# Fitting an antibody to ribosomal protein bS20

This site on small ribosomal subunit protein bS20 from Prochlorococcus marinus posed a mixed chemical problem: hydrophobic side chains lay among lysines, asparagines and acidic residues. An antibody Fv had to cover the greasy surface while leaving the polar groups with partners or access to water. Nothing was assayed, and all structures and binding effects were computed.

Target: MANNKSAKKRIQIAERNRLNNKSYKSTVRTLTKKTLENCEKYKKEPNEDNMNLVKTSLNKAFSLIDKAVKKNVLHKNNGANKKSKINKFVKTALNIK

Starting Fv: VH: QVQLQESGPGLVKPSETLSLTCTVSGFSSSSGFPHWVRQAPGKGLEWLGVILLLGMPKYNTPFTSRLTISVDTSKNQFSLKLSSVTAADTAVYYCARSYHNALDHWGQGTLVTVSS VL: EIVLTQSPDFQSVTPKEKVTITCRASQSIGTYLHWYQQKPDQSPKLLIKHASTLLSGIPSRFSGSGSGTDFTLTINSLEAEDAATYYCQQWSGNLLTFGQGTKLEIK

Co-folded model of the target and the binder:
């Protein structure tokens, strides 16, 4: 029955990591949704200000993914795949080939 | 702080493709976009197009069939190709950068002459 | 396409006088109207953005006004260095357009 404090600490660390990962993933999904909403706004009123809204929300999503990779919440391959998916969604929404 | 410089051939033969590059240097935190503008000798400014997010181009209506604008982010460059040129395409070509729908940074311009 | 029509096309002016240049848009553009100065053999220089906001380093004798379709650039005491061509520009929608230009010369 050695090291009961070590086992308790591992459980606490695992739960903290799970909540942090869930927070990052939830925020990335929210920013992706906002980015697509901004794409629809641009399509209805195609001006630079509305394109800047798309750009700003997309950059925020990428920044958060980069931070998650740096903090080892995501593997670098998972981060790259998420960025690629978001880019594809935005290109489809804006009819970019 | 941001600087733009056009480069490319100054002489192009009729029916050929005019090709220019704009190199962007200096520190940039702007959310603006790169544009091409031209000015025929003694004439006014004519907007050609812009590259928006993810390489999405927008072209002025007369140029939609002849104009290609593209970006190379790895080299901090964007480019212009105008096909099937005529003497009417002789102009000073500017690259520029927008911020809040105004063009606040301009290159010095490069004259391109279309002549046989 | 939004057409910008400037008036006059050309004006010969005396130093120290007030100069007014107009720009009319073919449809409402709110305040998304910008003014440029271009001296011979130089790139255009942004003077005023969003109808009335003077850029840093531009002399206070320059001012802009207007909204909707009618816009004015004013030079309140013309200096010799103000001899140039002036353009209005809009990008309130899909396509960017310039006015045809107004050339100012010194008498």
């Amino acid at each position: 029955m050695a090291n009961n404090k070590s086992a308790k600490k591992r459980i606490q660390i695992a739960e903290r990591n799970r909540l942090n990962n869930k927070s990052y993933k939830s925020t990335v999904r929210t920013l992706t949704k906002k980015t697509l909403e901004n794409c629809e706004k641009y399509k209805k009123e195609p001006n630079e200000d509305n394109m800047n809204l798309v750009k700003t929300s997309l950059n925020k999503a990428f920044s958060l993914i980069d931070k998650a990779v740096k903090k080892n919440v995501l593997h670098k391959n998972n981060g790259a795949n998420k960025k690629s998916k978001i880019n594809k969604f935005v290109k489809t929404a804006l009819n970019i080939k | 702080q941001v600087q733009l410089q056009e480069s490319g051939p100054g002489l192009v033969k009729p029916s050929e493709t005019l090709s220019l590059t704009c190199t962007v240097s200096g520190f940039s935190s702007s959310s603006g976009f790169p544009h091409w503008v031209r000015q025929a000798p003694g004439k006014g400014l004519e907007w050609l197009g812009v590259i928006l997010l993810l390489g999405m181009p927008k072209y002025n209506t007369p140029f939609t069939s002849r104009l290609t604008i593209s970006v190379d982010t790895s080299k901090n460059q964007f480019s212009l190709k105008l096909s099937s040129v005529t003497a009417a395409d002789t102009a000073v070509y500017y690259c520029a950068r927008s911020y809040h729908n105004a063009l606040d940074h301009w290159g010095q311009g490069t004259l391109v002459t279309v002549s046989s | 396409e939004i057409v910008l029509t400037q008036s006059p096309d050309f004006q010969s002016v005396t130093p120290k006088e007030k100069v007014t240049i107009t720009c009319r848009a073919s449809q409402s553009i709110g305040t998304y109207l910008h003014w440029y100065q271009q001296k011979p053999d130089q790139s255009p220089k942004l003077l005023i953005k969003h109808a009335s906001t003077l850029l840093s380093g531009i002399p206070s004798r320059f001012s802009g006004s207007g909204s909707g379709t009618d816009f004015t650039l004013t030079i309140n005491s013309l200096e010799a260095e103000d001899a140039a061509t002036y353009y209005c520009q809009q990008w309130s929608g899909n396509l960017l357009t310039f006015g045809q230009g107004t050339k100012l010369e010194i008498k």

Numbering is sequential along each chain. HC and LC mark the binder's heavy and light chains, and unprefixed residues belong to the target.

## The heavy-chain loops and the helical face

The first variant combined HC Leu53Met, HC Met56Glu, HC His100Asn and LC Trp91Arg. HC Leu53 had rested against Met51, Val54, Lys55 and Leu58, and HC Met56 against Tyr42, Leu94 and Ile96. The tryptophan covered Glu48, which the histidine grazed. A large predicted loss followed, with no reliable placement of the binder. Putting charge against hydrophobic surface may have contributed.

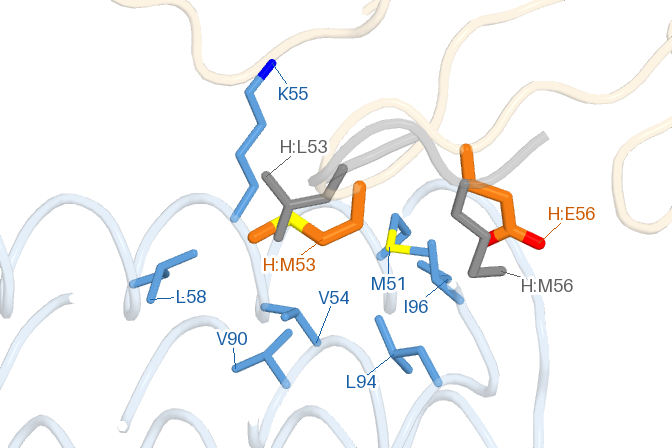
HC Leu53Met and HC Met56Glu near Met51, Leu58 and Leu94, with old side chains gray, new ones orange and target residues blue. Throughout, dashed lines are the polar contacts of just the one model drawn; only those that persist from model to model count as bonds in the text.

HC Ser31Asp and HC Tyr99Ser changed residues that only brushed Lys55 and Glu48, respectively. Predicted binding hardly moved, so the starting sequence remained the working design. New hydrogen bonds, including one from the aspartate's backbone to Asn52, brought no evident benefit.

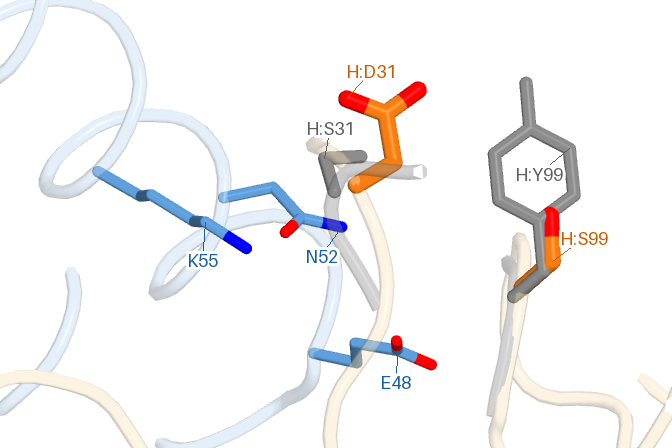
HC Ser31Asp and HC Tyr99Ser beside Glu48, Asn52 and Lys55.

HC Leu54Asn replaced a leucine lying against Val90 and Lys91, and came with HC His100Gln near Glu48. The pair badly underperformed in silico and gave no dependable pose. Perhaps this arrangement of the loop relied on the leucine's packing.

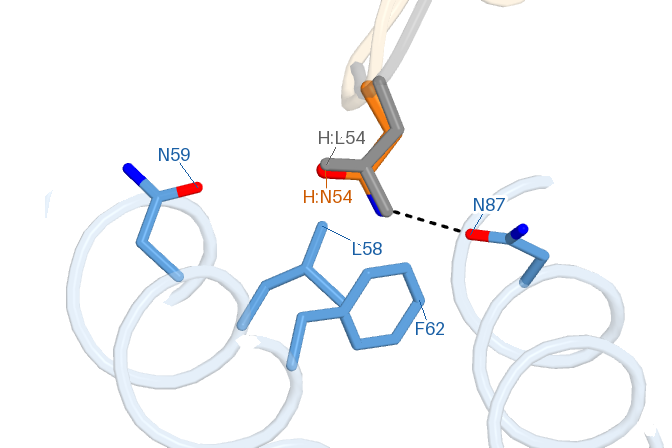
HC Leu54Asn near Leu58, Asn59 and Phe62, with the old binder overlaid on the new pose.

HC Leu53Tyr and HC Met56Val altered the contacts around Leu58 and Leu94, respectively. They were predicted to weaken binding greatly. Tyrosine hydrogen-bonded to Asn59 but missed Val54, valine missed Tyr42, and HC Leu54 left Val90 and Lys91 for Ile96. Disturbed packing probably outweighed the new contacts.

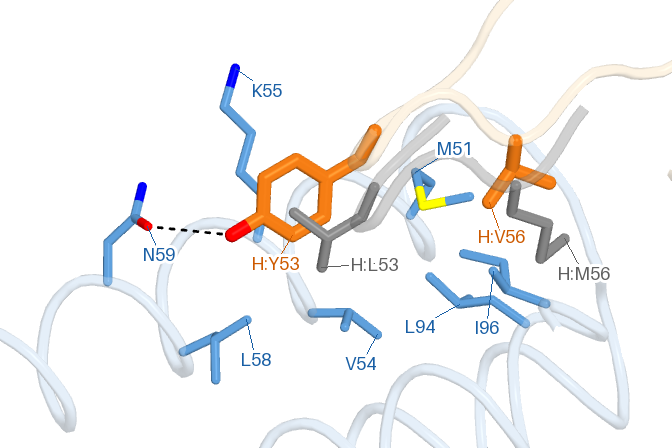
HC Leu53Tyr and HC Met56Val among Val54, Asn59, Leu94 and Ile96.

HC Leu54Arg and HC His100Lys revisited the leucine on Val90 and Lys91 and the histidine beside Glu48. The predicted loss was large. Without a trustworthy pose, lost packing and added positive charge near the target's lysines were only possible explanations.

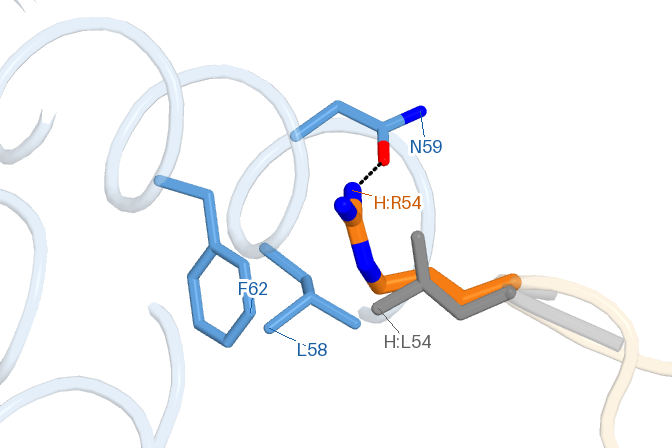
HC Leu54Arg near Leu58, Asn59 and Phe62, with the old binder overlaid on the new pose.

HC Leu53Phe and HC Leu54Gly replaced the adjacent leucines that reached Leu58 and Val90. This variant underperformed severely in silico, and its placement was uncertain. Glycine may have removed support or made the loop too flexible, though its effect was not isolated.

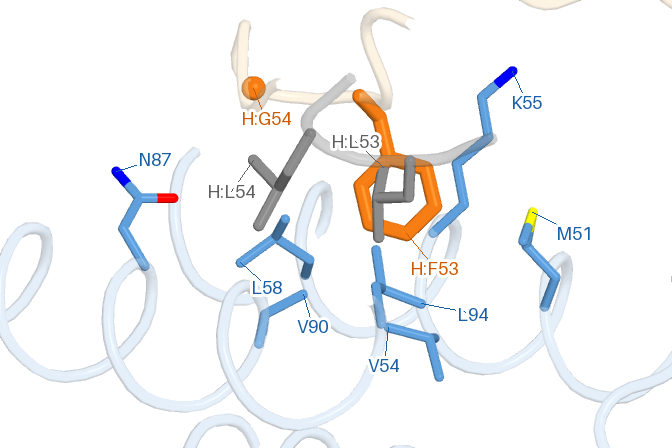
HC Leu53Phe and HC Leu54Gly near Met51, Leu58 and Val90.

## Around Glu48 and along its helix

HC Pro57Thr changed a residue without steady target contact, while HC His100Gln changed one that skimmed Glu48. Together they gave a predicted gain and became the working design. Neither made new contacts, leaving the gain unexplained. The glutamine's presence here did suggest that HC Leu54Asn had driven the earlier loss.

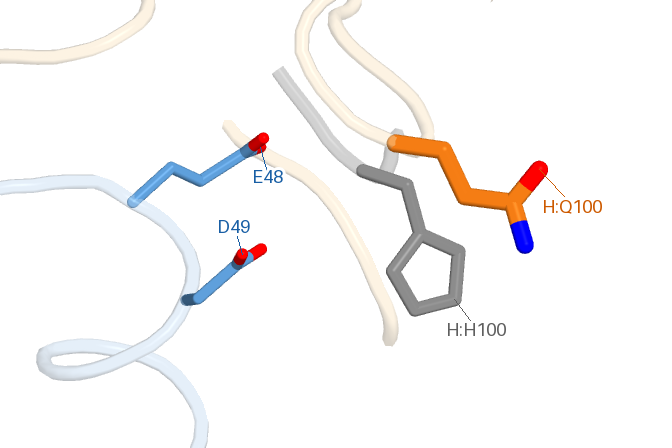
HC His100Gln beside Glu48 and Asp49.

Next came HC Leu53Asp, at the contact spanning Met51 to Leu58, and HC Asn101His, at a hydrogen-bond partner of Glu48. Binding was predicted to weaken sharply, and no convincing pose emerged. The cost of burying a carboxylate among hydrophobic residues was a plausible cause.

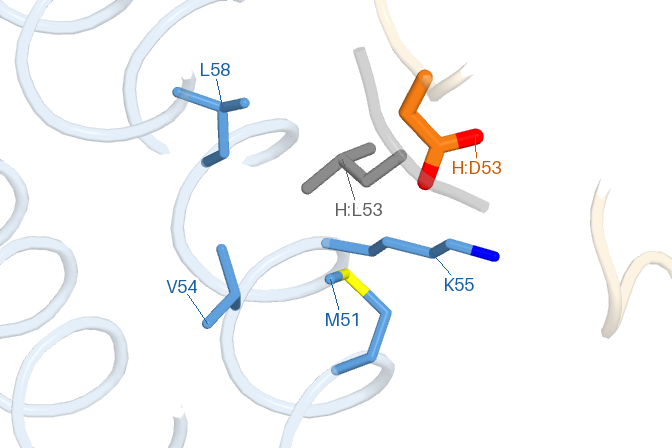
HC Leu53Asp among Met51, Val54, Lys55 and Leu58.

HC Leu53Phe and HC Leu54Gln changed the leucines on Leu58 and Val90, alongside LC Trp91Tyr against Glu48 and LC Ser92Leu at the fringe of Asn47. This variant outperformed the working design in silico and replaced it.

The pose shifted. HC Phe53 kept the leucine's partners and added Val90 and Leu94, while HC Gln54 lay against Leu58 and Phe62 and hydrogen-bonded to Asn59. HC Met56 picked up Val90 and Lys91, LC Tyr91 stayed on Glu48, and LC Leu92 met Asn47. The ring's wider hydrophobic reach and the glutamine's polar tip plausibly suited this mixed surface, but no mutation could be credited alone.

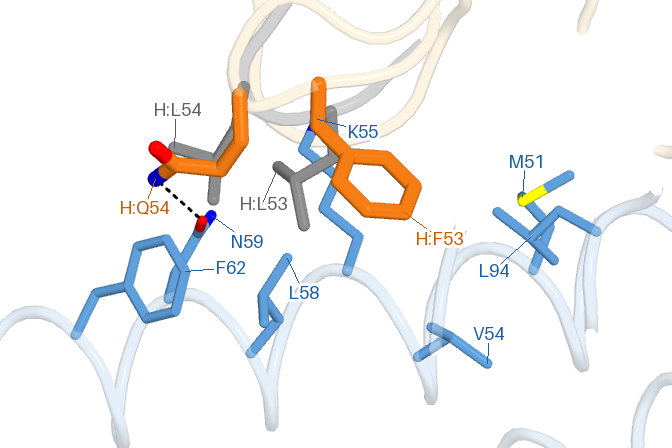
HC Leu53Phe and HC Leu54Gln near Leu58, Asn59 and Phe62, with the old binder overlaid on the new pose.

HC Gln54Phe exchanged that partner of Asn59 for a ring, and LC Leu92Tyr enlarged the residue on Asn47. Predicted binding held level, and neither was kept. Phenylalanine covered Leu58, Asn59 and Phe62, while tyrosine added Glu45 and Pro46. Extra packing may have offset lost hydrogen bonds.

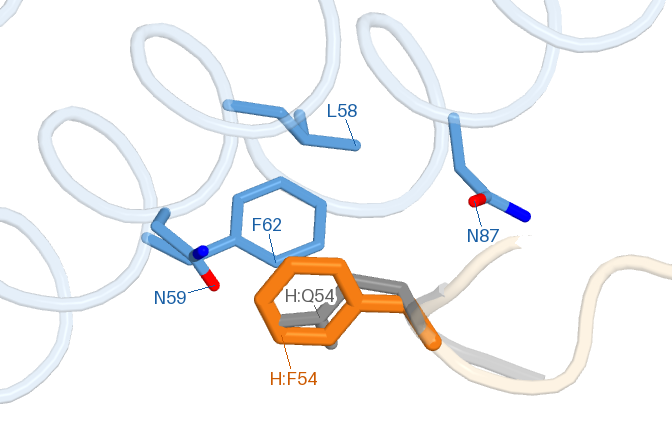
HC Gln54Phe beside Leu58, Asn59 and Phe62.

HC Ser98Arg and LC Tyr91Ile changed partners of Glu48, together with LC Leu92Trp on Asn47 and LC Asn94Ser on Asn95. The result was a computed tie, leaving the working design in place. Arginine formed a salt bridge with Glu48, tryptophan spread over Glu45 to Asn47, and serine bonded to Tyr42. HC Phe33, however, lost Glu48 and Asn52, possibly cancelling any benefit.

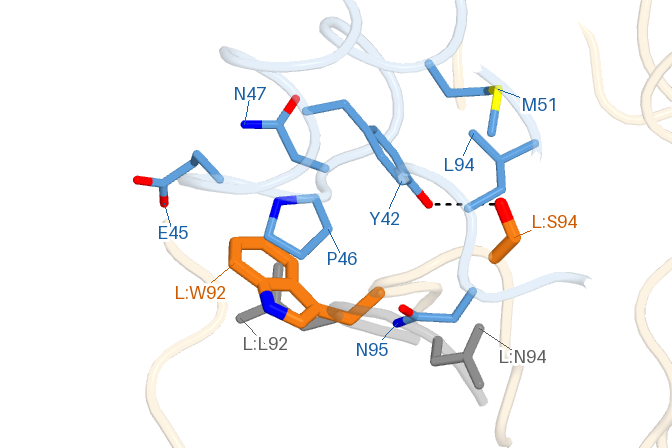
LC Leu92Trp and LC Asn94Ser near Tyr42, Pro46 and Asn95.

HC Phe33Tyr added a hydroxyl to the ring touching Glu48, Met51, Asn52 and Lys55, while HC Asn101Asp put charge on a residue contacting Asn47 and Glu48. A slight predicted gain carried both forward. Tyrosine kept the packing and hydrogen-bonded to Asn52. Aspartate preserved the hydrogen bonds to Glu48 but brought like charges together, which may have limited the gain.

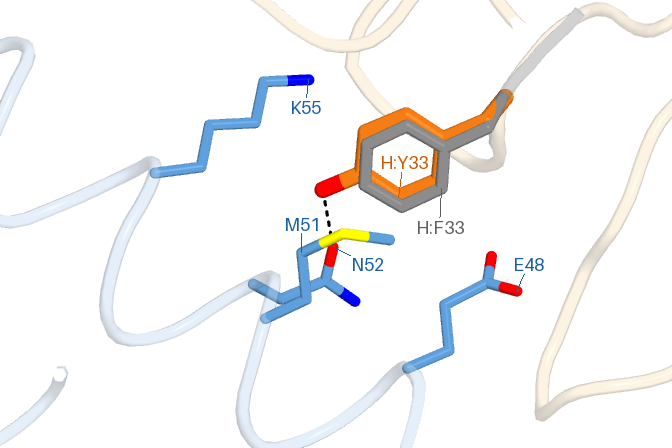
HC Phe33Tyr among Glu48, Met51, Asn52 and Lys55.

Another variant combined HC Ser30Tyr, HC Tyr33His, HC Gln54Trp and HC Ser98Lys. The first position had grazed Lys55, and the others had hydrogen-bonded to Asn52, Asn59 and Glu48, respectively. It underperformed heavily in silico. No reliable pose was available to distinguish crowding from lost bonds.

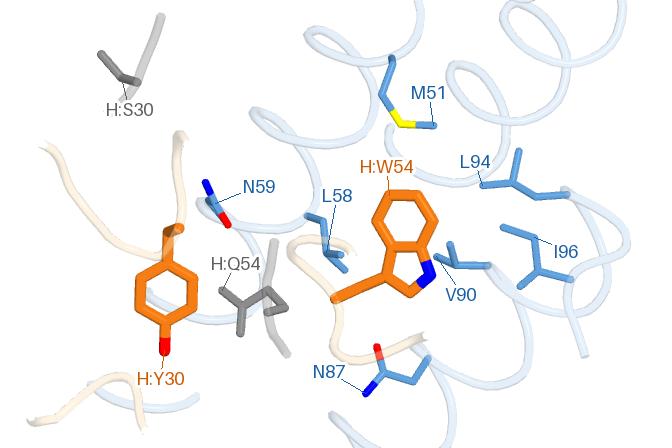
HC Gln54Trp and HC Ser30Tyr with Met51, Leu58, Asn59 and Val90.

HC Gln54Asn shortened the side chain on Leu58, Asn59 and Phe62, and HC Tyr99Leu changed a marginal neighbor of Glu48. The pair proved neutral in silico and was not retained. Asparagine reached only Leu58, while HC Phe53 gained contact with Val90, suggesting that the bond to Asn59 was dispensable in this background.

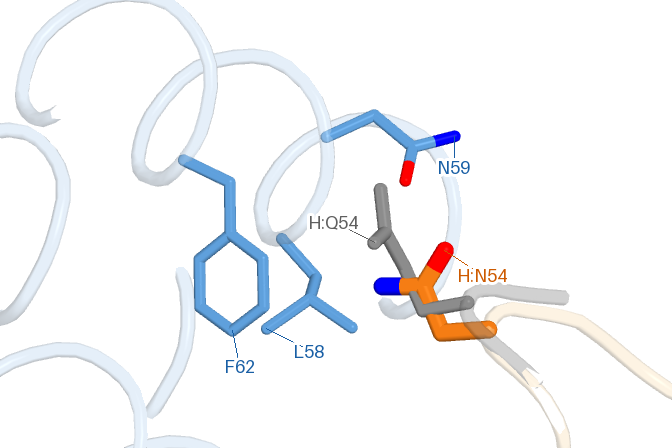
HC Gln54Asn beside Leu58, Asn59 and Phe62.

## The CDR3 loops and the target's loops

LC Gly93Met and LC Asn94Ile altered a polar network in which glycine's backbone bonded to Pro46 and Asn95, and asparagine now bonded to Tyr42 and Leu94's backbone. Predicted binding was essentially unchanged, and the working design stood. Methionine leaned on Tyr42 and Pro46 and isoleucine on Met51 and Leu94, apparently trading hydrogen bonds for comparable packing.

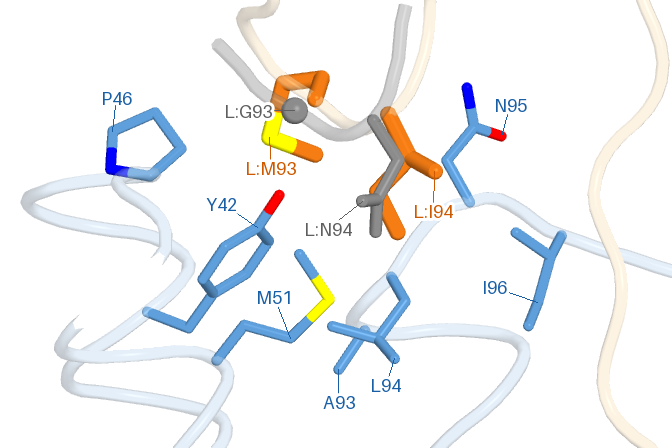
LC Gly93Met and LC Asn94Ile near Tyr42, Pro46, Met51 and Leu94.

HC Tyr99Ser changed a glancing contact with Glu48, while HC Asp101Asn removed the negative charge beside it. With no clear predicted difference, neither was adopted. Serine's backbone bonded to Glu48, and asparagine kept the existing bonds. This hinted that the aspartate had contributed little earlier.

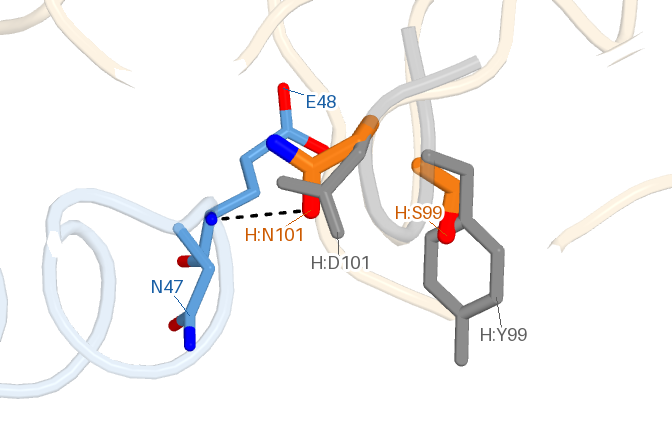
HC Asp101Asn and HC Tyr99Ser beside Asn47 and Glu48.

LC Leu92Val trimmed the side chain on Pro46 and Asn47, and LC Gly93Asp replaced the glycine bonded to Pro46 and Asn95. The variant roughly matched the working design in silico and was set aside. Valine lost Asn47, while aspartate kept the backbone bonds and rested against Asn95, perhaps an even exchange.

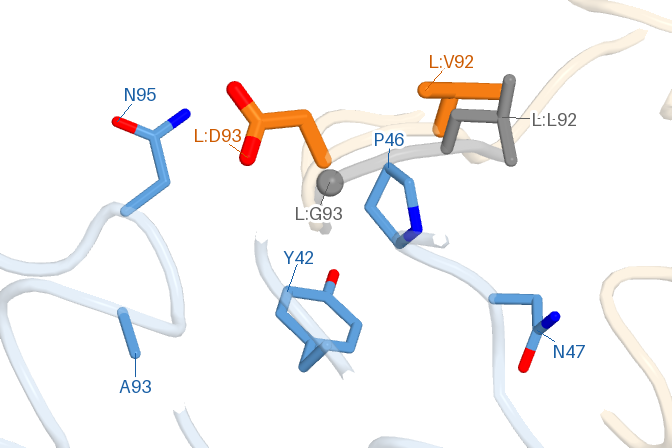
LC Gly93Asp and LC Leu92Val near Pro46, Asn47 and Asn95.

## The whole interface

The best design carried Phe33Tyr, Leu53Phe, Leu54Gln, Pro57Thr, His100Gln and Asn101Asp in HC, with Trp91Tyr and Ser92Leu in LC. It far outperformed the start in silico, with a confidently modelled interface.

Final Fv: VH: QVQLQESGPGLVKPSETLSLTCTVSGFSSSSGYPHWVRQAPGKGLEWLGVILFQGMTKYNTPFTSRLTISVDTSKNQFSLKLSSVTAADTAVYYCARSYQDALDHWGQGTLVTVSS VL: EIVLTQSPDFQSVTPKEKVTITCRASQSIGTYLHWYQQKPDQSPKLLIKHASTLLSGIPSRFSGSGSGTDFTLTINSLEAEDAATYYCQQYLGNLLTFGQGTKLEIK

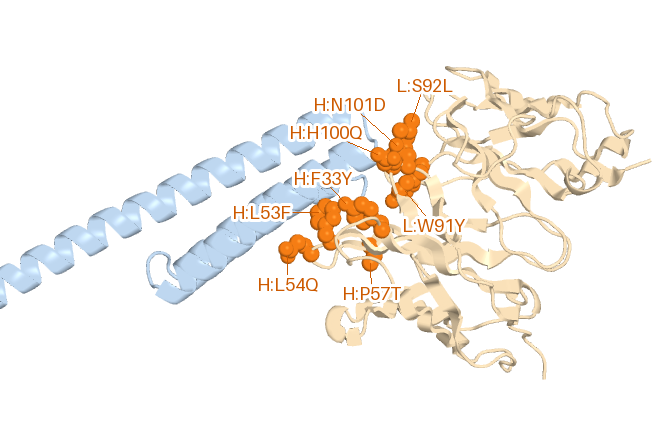
The final complex, with the target pale blue, the binder pale orange and side chains that differ from the start as orange spheres.

The predictions favored a hydrophobic center, with HC Leu52, HC Phe53 and HC Met56 covering Met51, Leu58, Val90, Leu94 and Ile96. Beside it they favored side chains able both to pack and to hydrogen-bond: HC Tyr33 at Asn52 and HC Gln54 at Asn59, although phenylalanine or asparagine could replace the latter after the pose shifted.

Around Glu48, small polar residues at HC 98 and HC 101 sufficed, and a variant with a salt bridge offered no predicted advantage. LC Tyr32 bonded to Glu45 and Asn47, while LC 92 to 94 accepted varied side chains against the target's loops.

The combinations to avoid, by these predictions, put acidic residues at HC 53 or HC 56, or gave up HC Leu54's packing without compensating contacts. Because mutations always came in groups, each preference depended on its neighbors: HC Phe53 appeared in both a large predicted loss and a predicted gain.